Q: What are the two sequences?

A: The target is a heme-binding protein from Marinobacter nauticus, possibly a single domain of it: MQLVQAAVAKAEALDLKIAVSLASPSGEVVAFVKMHGALLVSVEMSEIKARSAAGLGIDAEVTEKMLDSFPLRVRDGLLRTKSVCLVRGGLPIFYKGALVGGMGVSGGTEEQDLECARESLCSVPDFSTRPI

The starting binder is an antibody Fv, with a heavy chain (HC) and a light chain (LC): VH: DVQLQESGPSLVKPSQTLSLTCSVTGDSVSTGYWSWIRKFPGNRLEYMGYVYRNLYIDYNPSLKSRISITRDTSKNQYYLDLNSVTTEDTATYYCANGFFRYWGQGTLVTVSA VL: DIVLTQSPATLSVTPGNSVSLSCRASQSISRELHWYQQKSHESPRLLIKYARHRMSGIPSRFRGRGRGTRFRLSINSVETEDFGMYFCQQAYSEPFTFGGGTKLEIK

In silico complex, binder last:
Amino acid sequence: MQLVQAAVAKAEALDLKIAVSLASPSGEVVAFVKMHGALLVSVEMSEIKARSAAGLGIDAEVTEKMLDSFPLRVRDGLLRTKSVCLVRGGLPIFYKGALVGGMGVSGGTEEQDLECARESLCSVPDFSTRPI
Amino acid sequence: DVQLQESGPSLVKPSQTLSLTCSVTGDSVSTGYWSWIRKFPGNRLEYMGYVYRNLYIDYNPSLKSRISITRDTSKNQYYLDLNSVTTEDTATYYCANGFFRYWGQGTLVTVSA
Amino acid sequence: DIVLTQSPATLSVTPGNSVSLSCRASQSISRELHWYQQKSHESPRLLIKYARHRMSGIPSRFRGRGRGTRFRLSINSVETEDFGMYFCQQAYSEPFTFGGGTKLEIK
Repeated sequence: MQLVQAAVAKAEALDLKIAVSLASPSGEVVAFVKMHGALLVSVEMSEIKARSAAGLGIDAEVTEKMLDSFPLRVRDGLLRTKSVCLVRGGLPIFYKGALVGGMGVSGGTEEQDLECARESLCSVPDFSTRPI
Repeated sequence: DVQLQESGPSLVKPSQTLSLTCSVTGDSVSTGYWSWIRKFPGNRLEYMGYVYRNLYIDYNPSLKSRISITRDTSKNQYYLDLNSVTTEDTATYYCANGFFRYWGQGTLVTVSA
Repeated sequence: DIVLTQSPATLSVTPGNSVSLSCRASQSISRELHWYQQKSHESPRLLIKYARHRMSGIPSRFRGRGRGTRFRLSINSVETEDFGMYFCQQAYSEPFTFGGGTKLEIK
């Protein structure tokens, strides 16, 4: 709950209309908010970003580097799922050092989406983007 | 909770490979992030790299041609190999976890002829 | 690589006085800055994560603040046990980098 509120607050500070999804490690969306005025595509993208981060425990940048080492057919196969995403704006959620899910933000540029997610996870006590 | 302990030689000759072992208790090296960090004389800290599960290894670009990080899950250990060392590689080497909440006690490795 | 510049390099203080240590990043790192203390012959100790979240067991006289490119660590009423090296570290992107350190010493 606090994570979603923090992400929306950052989006308001950036004058953005975003969708925010929180996913469990099993890929279930456990919390979701769409700001009034956010585009329909942001809803699906926020979920896909959240699922990728939750399932892999890494962000899109690291995921891309990992996939670049794979044969093209493996990379393509994984990217055709809704469980691996290279679009920035998703971050893993760690609570007291344990992976508990993923956050996906969509509605701005990749940089703005990521900034909303980082601000949320770095500002709420006991939550983090890395297992610290 | 998590305990890390470095082991290996304290003296290495130039041009040889520096090899260190980190023994881990309280968590499994098969999951999570397992890192190496070193501290030079003069108190400069340098992140060397990490291994994440069996999925990804990050090396500091400054070391990329010389560094290898591996692990052995059956022994719950991970390793540092640094090739072609010089006297400038003299440092205290730490294994670390949790970016970087948990640190080993450190081992001084001197590179000298 | 993200460069962290710590200042001052050395800070001499009488116990009981308060101090502030500076860390500046070469680019925005949001709040992804951690503070470490290292005393002689010990491993680094994580004091504060994400710029302002004190780790369990860290005295309340240690306080962190900042975001973006400018960060500070304050120690109110320095105690003799606080003398040693202080490092900042960015956790924003690989390769992770450390500042050059501030030595806190008795005046």

Numbering is sequential along each chain. Every structure and binding outcome here is computed rather than measured.

Q: Where is the site?

A: HC covers the target's Leu56 to Met66 region. LC meets the target helix running from Glu115 to Ser123, and both chains contact the target's tail, which ends in Arg130, Pro131 and Ile132. Each variant is compared with the parent, the best design so far.

Q: HC Gly98, in CDR-H3, grazes target Pro131 and Ile132. Would G98P help or hurt?

A: Neither, really, in the prediction, so the parent stays. Proline rests against target Pro131, and LC Tyr50 gains a hydrogen bond to the target's Arg130 backbone. The compact ring seems tolerated without adding much.

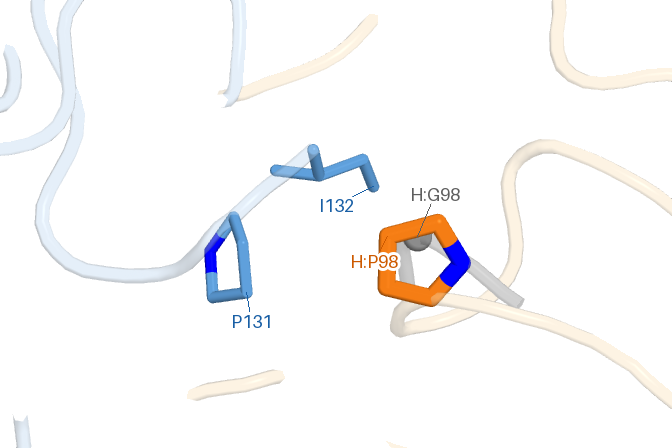
HC G98P beside target Pro131 and Ile132, with the old residue gray, the new one orange and target residues blue. In every panel, a dashed line is a polar contact in that particular model; a bond that most other predictions lack is treated as absent in the text.

Q: LC Phe96, in CDR-L3, lies against target Arg130. Is F96Y better, worse or equivalent?

A: Equivalent in predicted binding, and not kept. Tyrosine hydrogen-bonds to target Arg130, while LC Glu94 switches its salt bridge from that arginine to target Lys65. The gains and losses may cancel.

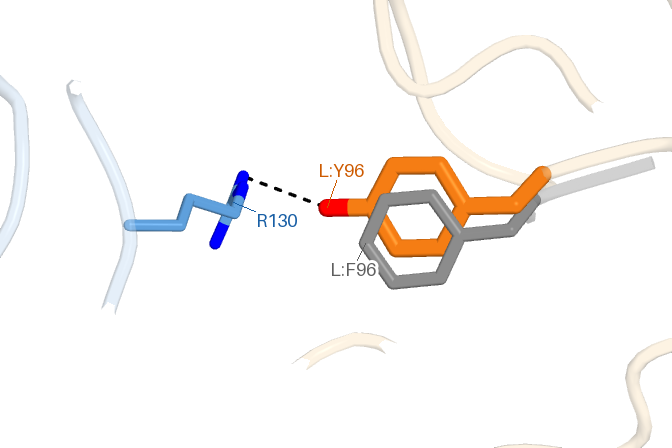
LC F96Y with target Arg130.

Q: Back at HC Gly98, on the edge of target Pro131 and Ile132, does G98I make binding stronger or weaker?

A: Much weaker, as predicted, so glycine stays. No reliable bound arrangement emerges, leaving no contacts to interpret. A side chain branching so near the backbone may fit this loop poorly.

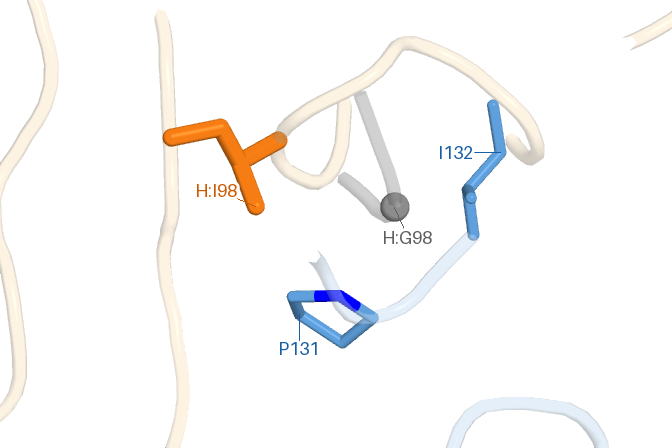
HC G98I overlaid on the parent's pose, with target Pro131 and Ile132.

Q: HC Phe100, in CDR-H3, only brushes target Ile132. Which way does F100L move binding?

A: No real change is expected, and the parent stands. Leucine makes no consistent target contact, and some LC polar contacts rearrange. The ring probably contributes little directly.

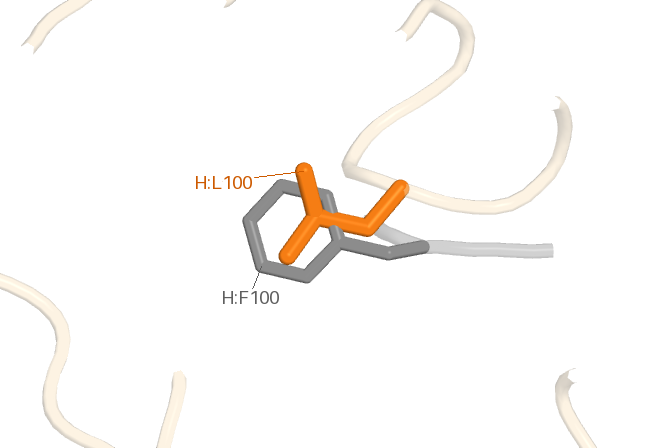
HC F100L, with no target residue near enough to draw.

Q: LC Ser30, in CDR-L1, is just within reach of target Glu119. Should S30D be avoided?

A: Not necessarily; it is predicted to be neutral, and is not carried forward. Aspartate sits near the like charge of target Glu115, and LC Arg52 loses its hydrogen bond to the target's Ser123 backbone. The contacts don't explain why this costs nothing.

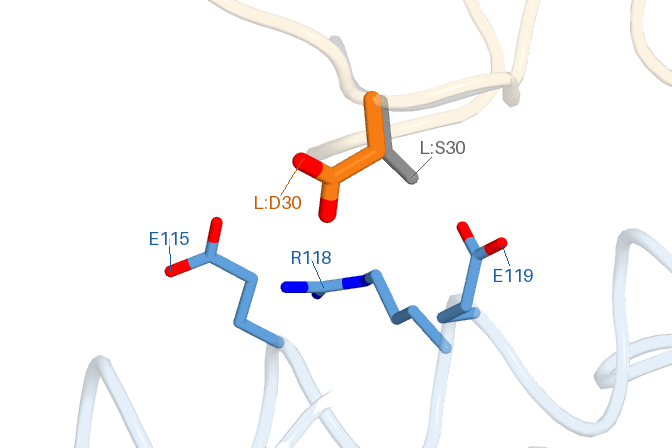
LC S30D with target Glu115, Arg118 and Glu119.

Q: HC Tyr33, in CDR-H1, hydrogen-bonds to the target's Gly57 backbone and leans on target Pro131. Would Y33F help or hurt?

A: It is predicted to help, and becomes the parent. The hydrogen bond goes, but the ring now contacts target Ile58 as well as Pro131. A plain hydrophobic ring likely suits these nonpolar neighbours, and the hydroxyl's bond may not have repaid the cost of shedding water.

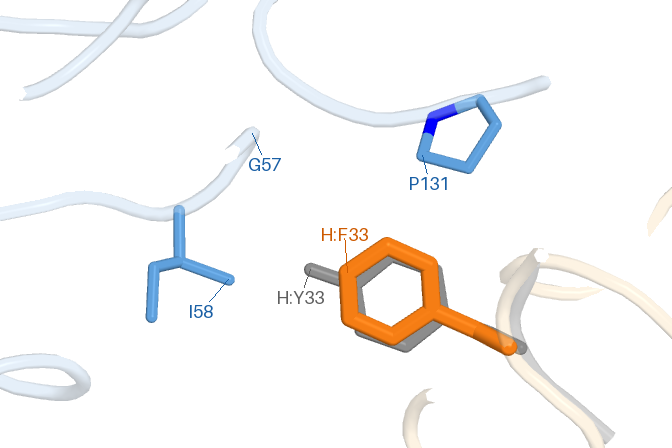
HC Y33F with target Gly57, Ile58 and Pro131.

Q: HC Tyr50, in CDR-H2, makes only glancing contact with target Val62. How does Y50S rate?

A: A far worse binder in the prediction, so tyrosine stays. The variant has no dependable docked position. Losing so slight a contact hardly explains that; the ring may instead support the surrounding binding loops.

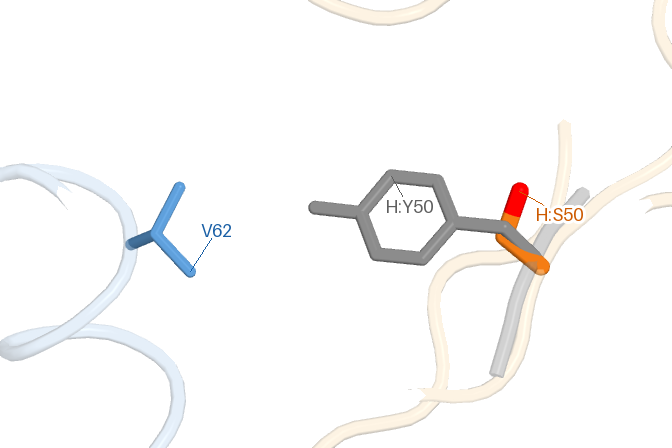
HC Y50S with target Val62.

Q: HC Tyr56, also in CDR-H2, lies across target Val62, Lys65 and Met66. Is binding stronger or weaker with Y56W?

A: Neither; the computed binding is about equal, and the parent is unchanged. Tryptophan covers the same residues, suggesting that this helix face accepts either aromatic without rewarding extra size.

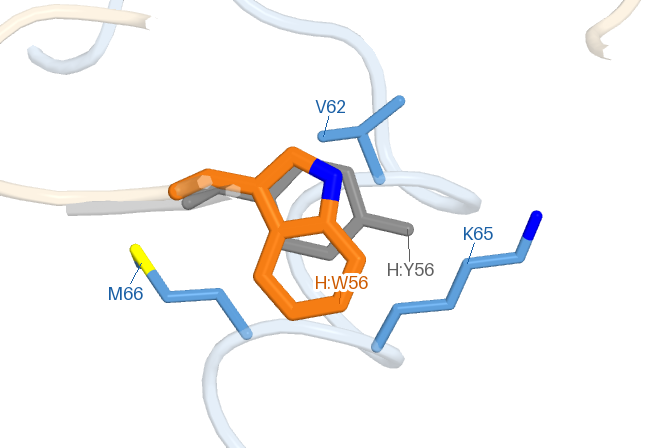
HC Y56W with target Val62, Lys65 and Met66.

Q: LC Ala91, in CDR-L3, hydrogen-bonds through its backbone to target Arg130. In which direction does A91G take binding?

A: Upward: predicted binding improves, and this is the new parent. Glycine keeps the bond, the LC Tyr92 backbone also bonds to target Arg130, and LC Tyr50 reaches that arginine's backbone. Removing the methyl group probably gives the loop room or flexibility to settle around it.

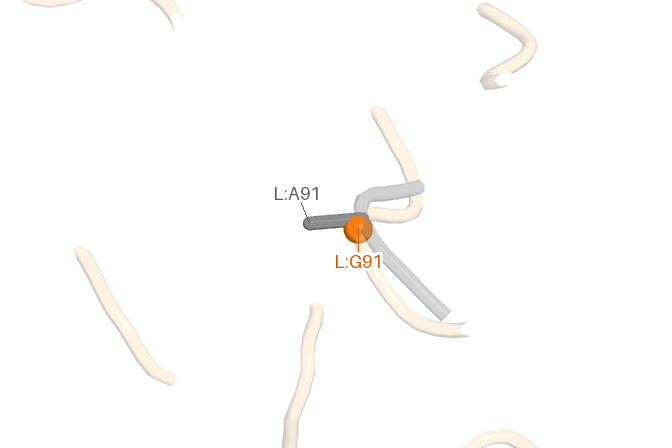
LC A91G, with no target residue near enough to draw.

Q: In this parent, LC Ser30 rests against target Arg118. Should S30Q be avoided?

A: No, it boosts predicted binding and is carried forward. Glutamine lies along target Glu115 and Arg118 and hydrogen-bonds to the Glu115 backbone. LC Arg67 also no longer sits near the like charge of target Lys10. Longer than serine or aspartate, and uncharged, glutamine seems suited to a helix face bearing both charges.

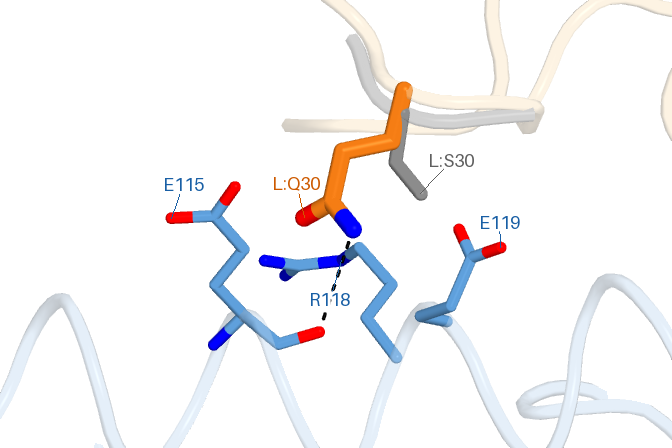
LC S30Q with target Glu115, Arg118 and Glu119.

Q: HC Phe99, in CDR-H3, presses against target Arg130 and Pro131. Would F99Y help or hurt?

A: Hurt, according to the prediction, so phenylalanine stays. Tyrosine keeps those contacts and hydrogen-bonds to target Arg130, whose salt bridge shifts from LC Glu94 to LC Glu32. The hydroxyl may disturb an arginine that was already well placed.

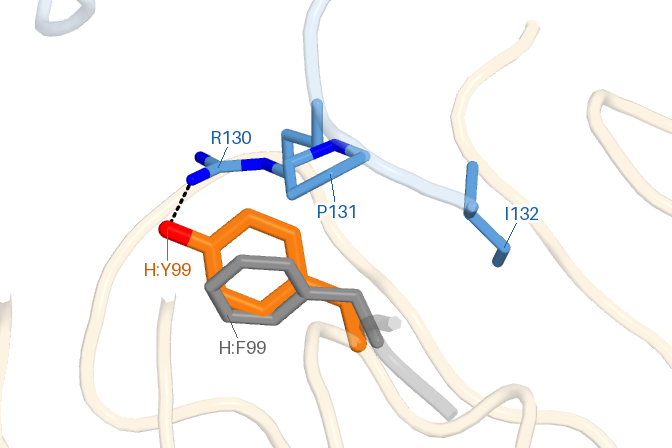
HC F99Y with target Arg130, Pro131 and Ile132.

Q: HC Gly98 still skims target Pro131 and Ile132. Is G98R better, worse or equivalent?

A: Better in predicted binding, and it becomes the parent. Arginine lies against target Pro131 and hydrogen-bonds to its backbone, while LC Gln30 gains a hydrogen bond to target Arg118. A slender, flexible chain with a polar tip can apparently fit where isoleucine could not, and offer a bond that proline could not.

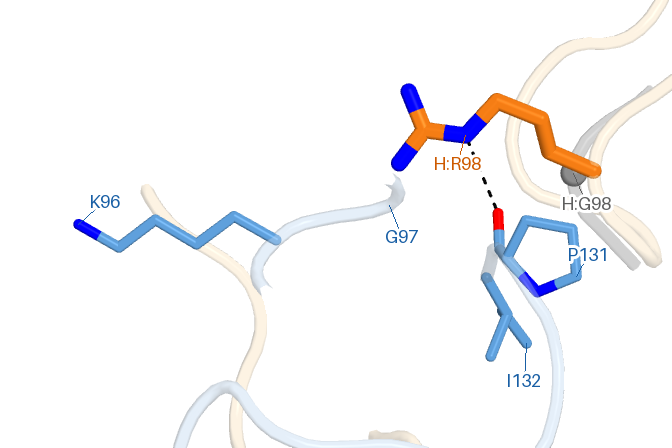
HC G98R with target Lys96, Gly97, Pro131 and Ile132.

Q: HC Arg98 now holds target Pro131 through packing and that hydrogen bond. Stronger or weaker with R98L?

A: Far weaker in the model, so arginine stays. Leucine scarcely reaches target Pro131, and HC Phe99 loses contact with it too. Hydrogen bonds from LC Gln30 to target Arg118 and from LC Tyr92 to target Arg130 also disappear. As with isoleucine, a branched hydrophobic side chain seems to unsettle the wider interface.

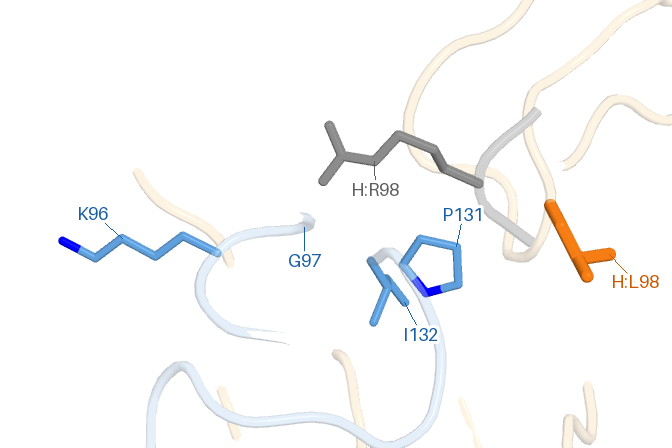
HC R98L with target Lys96, Gly97, Pro131 and Ile132.

Q: LC Tyr92, in CDR-L3, rests on target Arg118 and bonds through its backbone to target Arg130. Which way does Y92F shift binding?

A: Neither way in the prediction, and the parent stands. Phenylalanine keeps both interactions, so the hydroxyl appears dispensable.

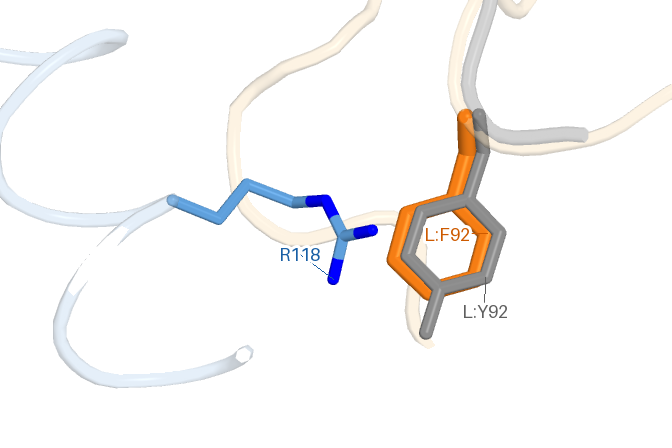
LC Y92F with target Arg118.

Q: Which design is best overall?

A: The one combining HC Y33F+G98R with LC S30Q+A91G. It has a confidently modelled interface and is predicted to bind far better than the start: VH: DVQLQESGPSLVKPSQTLSLTCSVTGDSVSTGFWSWIRKFPGNRLEYMGYVYRNLYIDYNPSLKSRISITRDTSKNQYYLDLNSVTTEDTATYYCANRFFRYWGQGTLVTVSA VL: DIVLTQSPATLSVTPGNSVSLSCRASQSIQRELHWYQQKSHESPRLLIKYARHRMSGIPSRFRGRGRGTRFRLSINSVETEDFGMYFCQQGYSEPFTFGGGTKLEIK

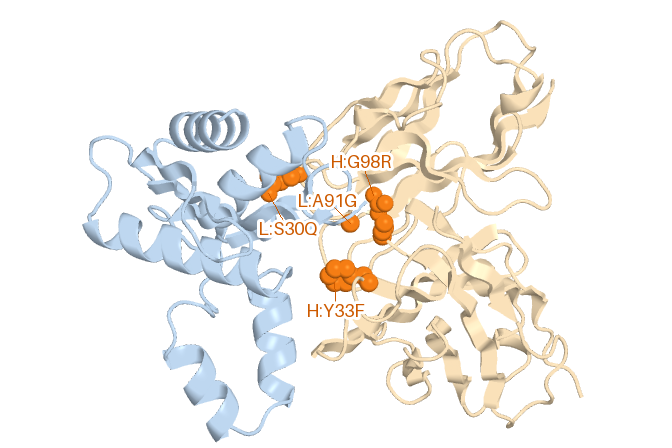
The whole final complex, with the target pale blue, the binder pale orange and the replaced side chains as orange spheres.

Q: What does this target want from a binder?

A: The predictions favor a close hold on its tail. Target Pro131 takes phenylalanines at HC 33 and 99 and arginine at HC 98. Target Arg130 takes a salt bridge from LC Glu94 and backbone bonds from LC 91 and 92, with glycine preferred to alanine at 91. LC His34, Leu46, Lys49 and Tyr50 surround target Ile132.

Along the helices, the favored design places neutral, polar LC Gln30 by target Glu115, and pairs LC Glu32 with target Arg118 and LC Arg31 and Arg67 with target Glu119. Aromatics serve at HC 56 and LC 92.

The predictions argue against isoleucine or leucine at HC 98, hydroxyls on the rings at HC 33 and 99, and shrinking HC Tyr50 to serine, however little of the target it touches.